A nanobody against thioredoxin, mutant by mutant

The nanobody in this series covered a patch near the C-terminal end of thioredoxin, where a beta strand runs beside helices and their connecting loops. The surface mixed oily side chains, including leucines, an isoleucine and a tyrosine, with charged glutamates and an arginine. Every structure and binding effect described here came from computation, with none measured in an experiment.

The target sequence: MATVELTKENFEETLTGSDIVLIDFWAAWCGPCRMFGPVYEQAAQRHPGIVFGKVDTEAQPELAAAFRISSIPTLMAVRERTVLYAQPGALPPQALEELIAEIRSVDMGDLRRRAAEGAAEQG

The starting nanobody: EVQLVESGGGLVQPGGSLTLSCAASGSTSGIFRMAWYRQAPGKKRELVAGILRAIPTKYMDSVKGRFTISRDNAKNSVYLQMNSLRAEDTAVYYCAALEFSPFGRSEYWGQGTLVTVSS

A model of the two together, with the target as the first chain:
């Protein structure tokens, strides 16, 4: 499997160890989640440099609560520990690819520069 | 379905300031990115600034330090503060939204607001 199970034990390490992490919050009882699973797995195979994580919300209620997950599936995209996308609903394959392209196109250098400037002004 | 309405354009002297506003209405929950584009006569439309949620993520080089994009989530509105305006900033400015949903990727555009920088 190209995807990674995320738990409260490995979540922080995963986010710090990778540039881009996608997260599929799901549950076995959720029909739309099960339909999205193959789409997500196929995308993971095409993007080996991105971590495609899955959080089973029945097994990881603390993680689901921490991110205030109120409906599933929910897809989240994190880059350099910044949440750039967090929305309920699955995506069709082409839209998922386009979302990934948009996440890759973000100027993270400019974003880090602005954060450093804000910290210095407070400091 | 998202509807975008721009306002705040007008005539301003070089060195002056304007604030453009873009109000989004309709089904706005799927909006991923909002952005300002501009198109001067005879030029292609170009990205001026982009914002993801409330995080400014991109500015074109010629406007860095002069323009600021921001968002008021409570009003579903995006703003472009334009300072130190130059004649080269004259253009029609368009608000755009990029949405992702189970139905795919959608782009929405406003009608545009004219900014003229002239003495």
């Amino acid at each position: 499997m190209a995807t990674v199970e995320l738990t409260k034990e490995n979540f922080e390490e995963t986010l710090t160890g990778s540039d881009i992490v996608l997260i599929d919050f799901w549950a076995a009882w959720c029909g739309p989640c099960r339909m999205f699973g193959p789409v997500y797995e196929q995308a993971a195979q095409r993007h080996p440099g991105i971590v495609f994580g899955k959080v089973d919300t029945e097994a990881q209620p603390e993680l689901a609560a921490a991110f205030r997950i109120s409906s599933i599936p929910t897809l989240m995209a994190v880059r350099e520990r910044t949440v750039l996308y967090a929305q309920p609903g699955a995506l069709p394959p082409q839209a998922l690819e386009e979302l990934i392209a948009e996440i890759r196109s973000v100027d993270m250098g400019d974003l880090r520069r602005r954060a450093a400037e804000g910290a210095a002004e407070q400091g | 379905e998202v509807q975008l309405v721009e306002s705040g354009g007008g005539l301003v002297q070089p060195g002056g300031s304007l604030t453009l506003s873009c109000a989004a209405s309709g089904s706005t929950s799927g909006i991923f990115r909002m952005a300002w584009y501009r198109q001067a006569p005879g030029k292609k439309r170009e990205l001026v600034a982009g914002i993801l949620r409330a995080i400014p993520t991109k500015y074109m080089d010629s406007v860095k330090g002069r323009f600021t994009i921001s968002r008021d989530n409570a009003k579903n509105s995006v703003y472009l503060q334009m300072n130190s305006l130059r004649a080269e900033d004259t253009a029609v400015y368009y608000c755009a939204a990029l949405e992702f949903s189970p139905f795919g990727r959608s782009e929405y555009w406003g009608q545009g607001t004219l900014v003229t920088v002239s003495s």

Residues are numbered sequentially along each chain, without an antibody numbering scheme. In the starting model, all three binding loops reached the target. From CDR1, F32 lay against target Y85, L99, E102 and I103, and R33 formed a salt bridge with E102. From CDR2, L52, I55, T57 and Y59 met target L84, L111, V106 and R114, respectively. From CDR3, L98 touched target E102, F100 spread across Y85 and the neighboring helix, and R105 paired with E98. Each mutant was made from and compared with the parent, the best design at that point.

The mutation R105->H in CDR3 was predicted to impair binding. The arginine had rested against target E98 and formed a salt bridge with it. Histidine is shorter and mostly neutral, so it probably could not keep that pairing, although the mutant gave no reliable structure to check.

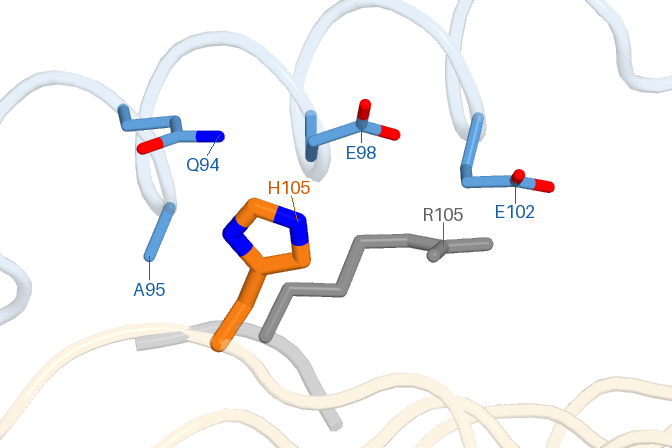
R105->H near target E98 and E102, with the old side chain in gray, the new one in orange and target residues in blue. The close-ups each come from a single predicted structure, whose polar contacts are dashed; only those that persist from model to model count as bonds in the text.

A double mutant, F32->D with F100->V, was inferior by the score. Both rings had covered the target around Y85 and L99. Aspartate would bring a charge to that oily patch, and valine would cover less of it. The new binding geometry was uncertain, and either mutation could have been responsible.

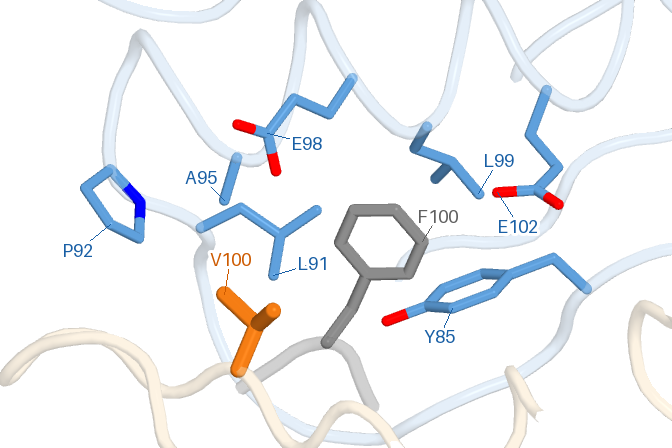
F100->V among target Y85, A95, E98, L99 and E102.

Combining F32->G in CDR1 with R53->N in CDR2 also impaired predicted binding. Glycine removed the ring that had sat against target Y85, L99 and I103, whereas R53 had only grazed the target strand at V83, L84 and A86. That made the missing ring the likelier cause, but the mutations were not separated and the complex could not be modelled with confidence.

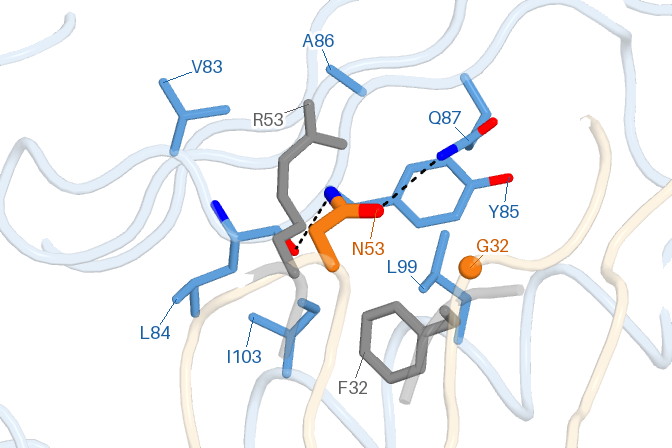
F32->G and R53->N beside target V83 to Q87, L99 and I103.

P56->I in CDR2 was predicted to improve binding, and this mutant became the parent. Proline had hardly reached target R114, while isoleucine settled against L84 and L111. Its neighbors gave something up, with binder I55 losing its packing against L111 and T57 against V106. A hydrophobic side chain meeting two leucines, perhaps helped by release from proline's backbone constraint, apparently outweighed those losses.

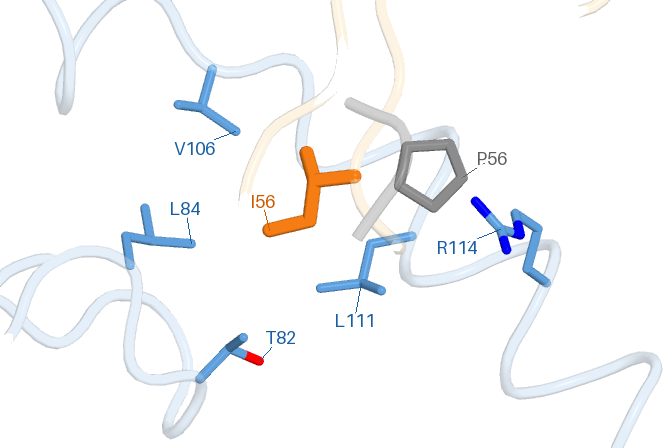
P56->I with target L84, V106, L111 and R114.

With R33->H in CDR1, the design scored as inferior to the new parent. Arginine had supplied a salt bridge to target E102. No dependable placement emerged for the mutant, but as at position 105, histidine probably lacked the reach and charge to serve a glutamate.

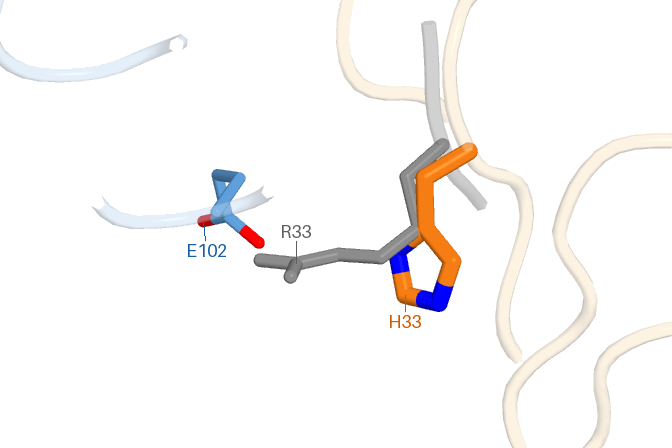
R33->H next to target E102.

Together, T57->L and F100->M were predicted to impair binding severely. T57 had been only lightly in touch with target D110 and R114, but F100 had lain across Y85, L91, A95, E98, L99 and E102. Flexible methionine may be a poor substitute for a broad, flat ring. With two mutations and no trustworthy structure, the leucine could not be ruled out.

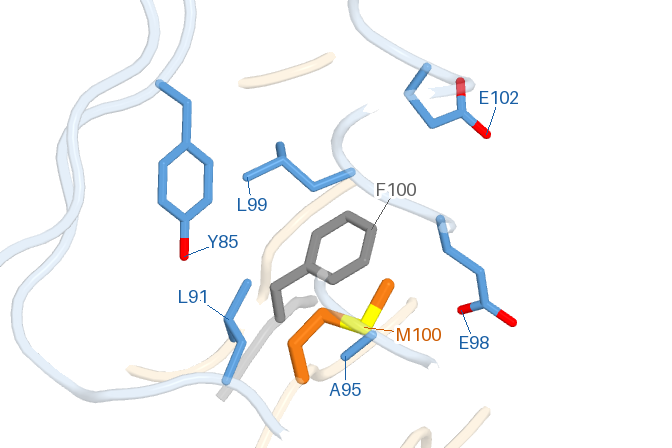
F100->M among target Y85, L91, A95, E98, L99 and E102.

The CDR2 mutant L52->G was far inferior by the score. Leucine had made a hydrophobic contact with target L84. Glycine offers no side chain and loosens the backbone, so the loop may have lost both a contact and some of its shape, though the model was too uncertain to show this.

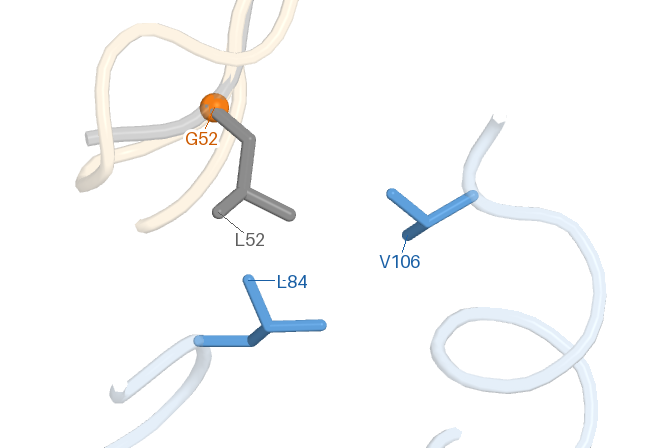
L52->G laid onto the parent's pose, near target L84 and V106.

G104->Y in CDR3 greatly impaired predicted binding. The glycine had just skirted target P92 and A95, and the mutant could not be placed reliably. There may have been no room for tyrosine, or the loop may have needed a backbone turn that glycine makes easily.

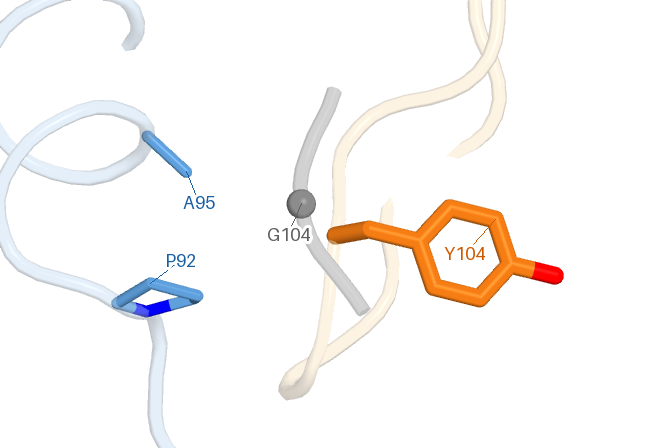
G104->Y laid onto the parent's pose, beside target P92 and A95.

Pairing T57->W in CDR2 with S101->I in CDR3 gave a design that scored as far inferior. Both original residues had made only glancing contacts, T57 with target D110 and R114, and S101 with A90, L91 and P92. Larger hydrophobic side chains could have crowded either site, but no credible complex emerged to say which.

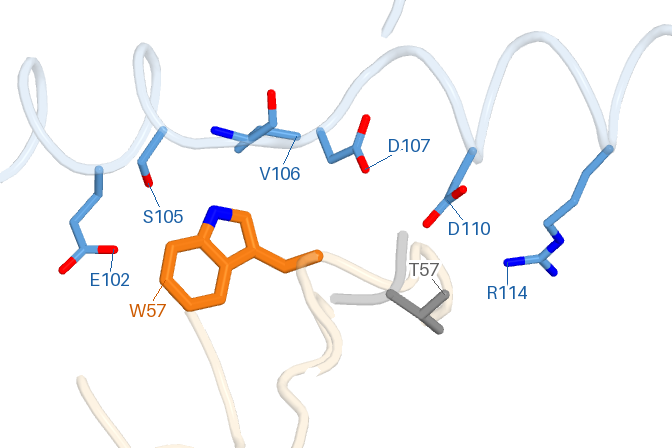
T57->W laid onto the parent's pose, near target V106, D107, D110 and R114.

I55->G in CDR2 was superior by the score and was carried forward alongside I56. The isoleucine at 55 had only brushed target L111 and R114, whereas glycine made a backbone hydrogen bond to R114. Other contacts shifted too. Binder S29 gained a backbone hydrogen bond to target Q87, and binder L52 and I56 came to rest on V106, while L52 and R53 lost their packing against L84. Dropping an underused side chain plausibly freed the loop to fit more closely.

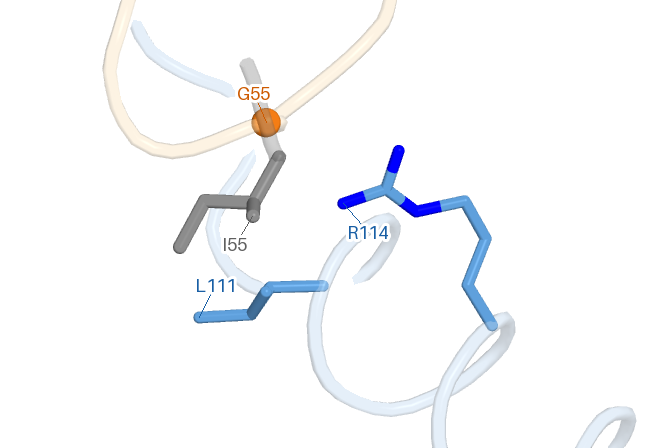
I55->G with target L111 and R114.

For S101->P, the prediction was a large impairment of binding. Serine had lightly touched target A90, L91 and P92, and proline still skimmed the first two. The model even added backbone hydrogen bonds from binder F100 to target Y85 and from binder F103 to target A90. The contacts did not explain this result.

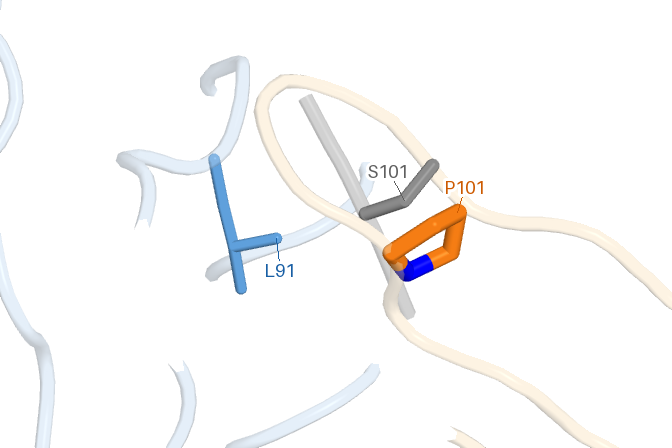
S101->P beside target L91.

The mutant carrying G55->Y and S101->I was far inferior by the score, and its position on the target was unresolved. Tyrosine may have disturbed the backbone arrangement that let G55 bond to target R114. However, S101->I, beside the target loop around L91, had now appeared in two poorly scoring pairs and was also suspect.

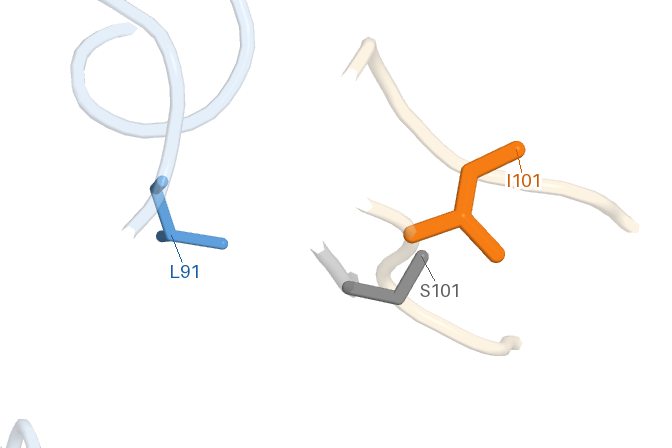
S101->I beside target L91.

T57->D left predicted binding about the same, so the parent kept its threonine. In that parent, T57 hydrogen-bonded to target D110, partly through backbone. Aspartate traded this for a salt bridge with R114, and one polar arrangement seemed to be worth about as much as the other.

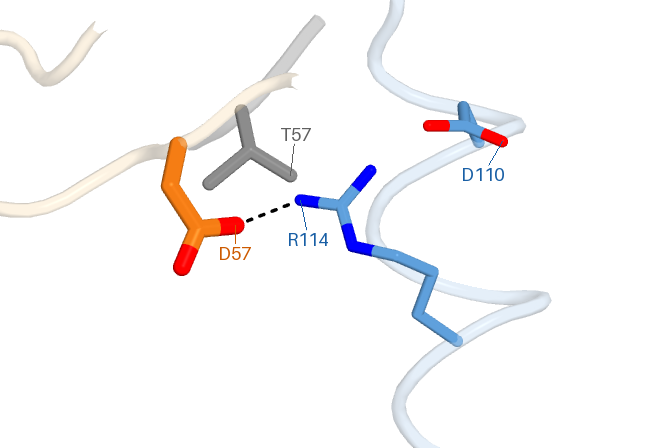
T57->D with target D110 and R114.

S29->T in CDR1 scored level with the parent and was not kept. The backbone hydrogen bond to target Q87 gave way to a faint contact, suggesting that this bond contributed little.

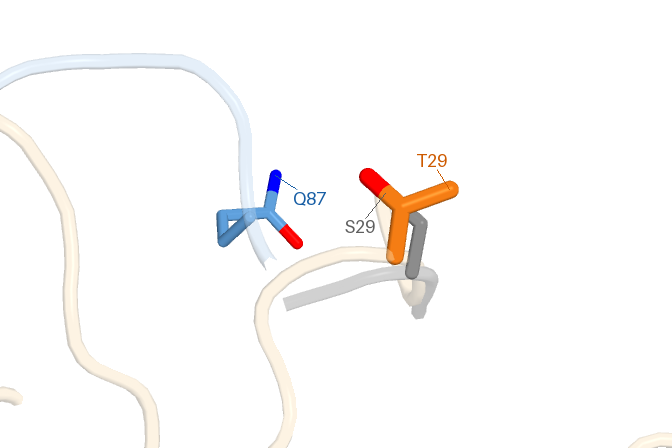
S29->T next to target Q87.

R33->K together with F100->G was predicted to impair binding heavily. R33 had formed the salt bridge to target E102, and F100 had covered Y85, L91 and the helix from A95 to E102. Lysine keeps the positive charge while glycine removes the whole ring, so the second mutation looked more costly. Neither was tested alone, though, and the model was too uncertain to settle it.

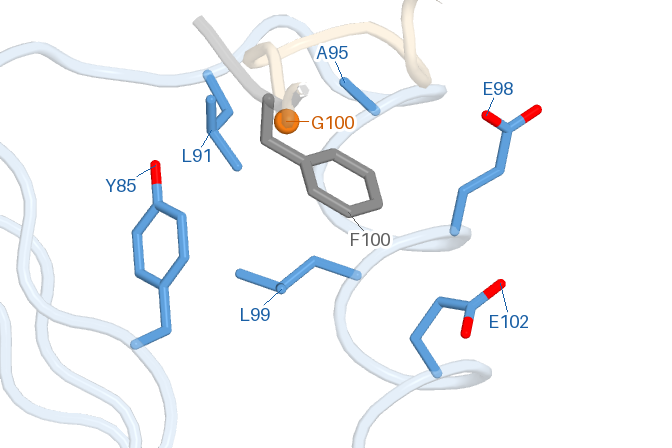
F100->G laid onto the parent's pose, among target Y85, L91, A95, E98, L99 and E102.

I56->V in CDR2 with F103->S in CDR3 was predicted to improve binding, and both mutations passed into the parent. Isoleucine had contacted target V106, M108 and L111, while the smaller valine lay against D110, L111 and R114. Binder A54 gained packing against target L84, and binder L52 lost it against V106. Position 103 only grazed target P92 before and after. The visible changes centered on CDR2, but removing a little-used ring from CDR3 might also have helped.

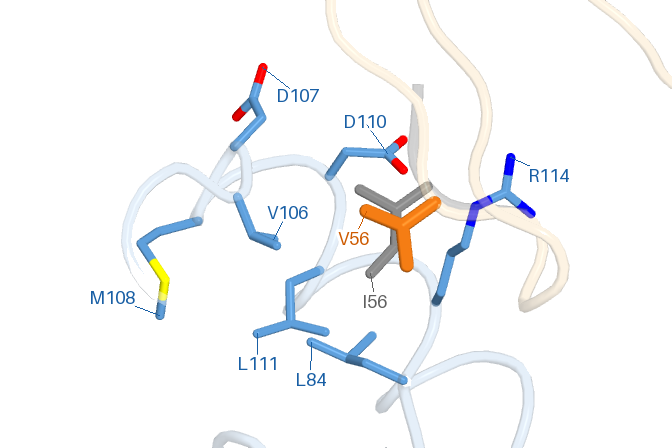
I56->V with target V106, M108, D110, L111 and R114.

The combination of F32->L and V56->I was far inferior by the score. Leucine still reached target Y85 and E102 but lost the ring's contacts with L99 and I103. Isoleucine returned to target V106, M108 and L111. Elsewhere, binder L52 regained target V106, binder A54 left target L84, and binder F100 added a backbone hydrogen bond to target Y85. Thinner coverage of the oily patch was a plausible cause, but restoring isoleucine could have shared the blame.

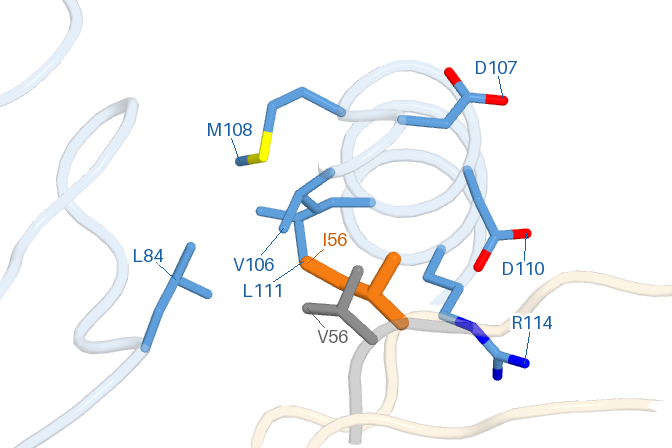
V56->I with target V106, M108, D110, L111 and R114.

The best design overall differed from the start by I55->G, P56->V and F103->S. It was far superior to the starting nanobody by the score, and its interface was predicted with moderate confidence.

The best nanobody: EVQLVESGGGLVQPGGSLTLSCAASGSTSGIFRMAWYRQAPGKKRELVAGILRAGVTKYMDSVKGRFTISRDNAKNSVYLQMNSLRAEDTAVYYCAALEFSPSGRSEYWGQGTLVTVSS

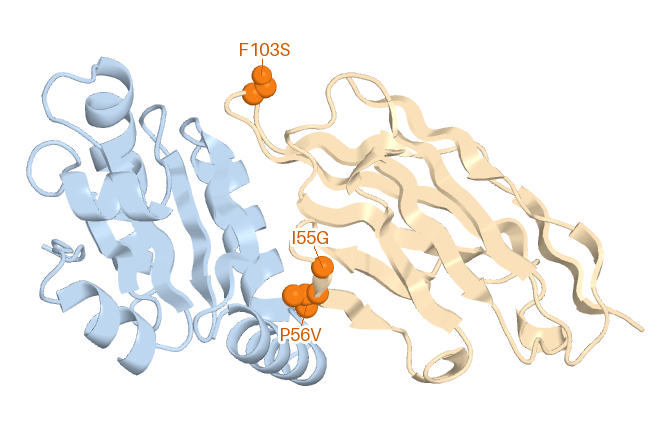
The whole final complex, with the target in pale blue, the binder in pale orange and the side chains that differ from the start as orange spheres.

For this face of thioredoxin, the predictions favored a core of two aromatic rings, binder F32 and F100, over the patch around target Y85 and L99. Every mutant that replaced either ring scored lower, though each also carried a second mutation. Beside that core, the predictions favored long, positive side chains, with binder R33 and R105 pairing with target E102 and E98, and histidine falling short at both.

In CDR2, the favored arrangement was leucine at 52, glycine at 55, a branched hydrophobic residue at 56 against target L111, and a small polar or acidic residue at 57 near target D110 and R114. In CDR3, the best design had small residues at 101, 103 and 104, next to the target loop around P92. The predictions argued against stripping the side chain from binder position 52, or placing proline at 101 or tyrosine at 104. Less directly, through double mutants, they also argued against larger hydrophobic side chains at 55, 57 and 101.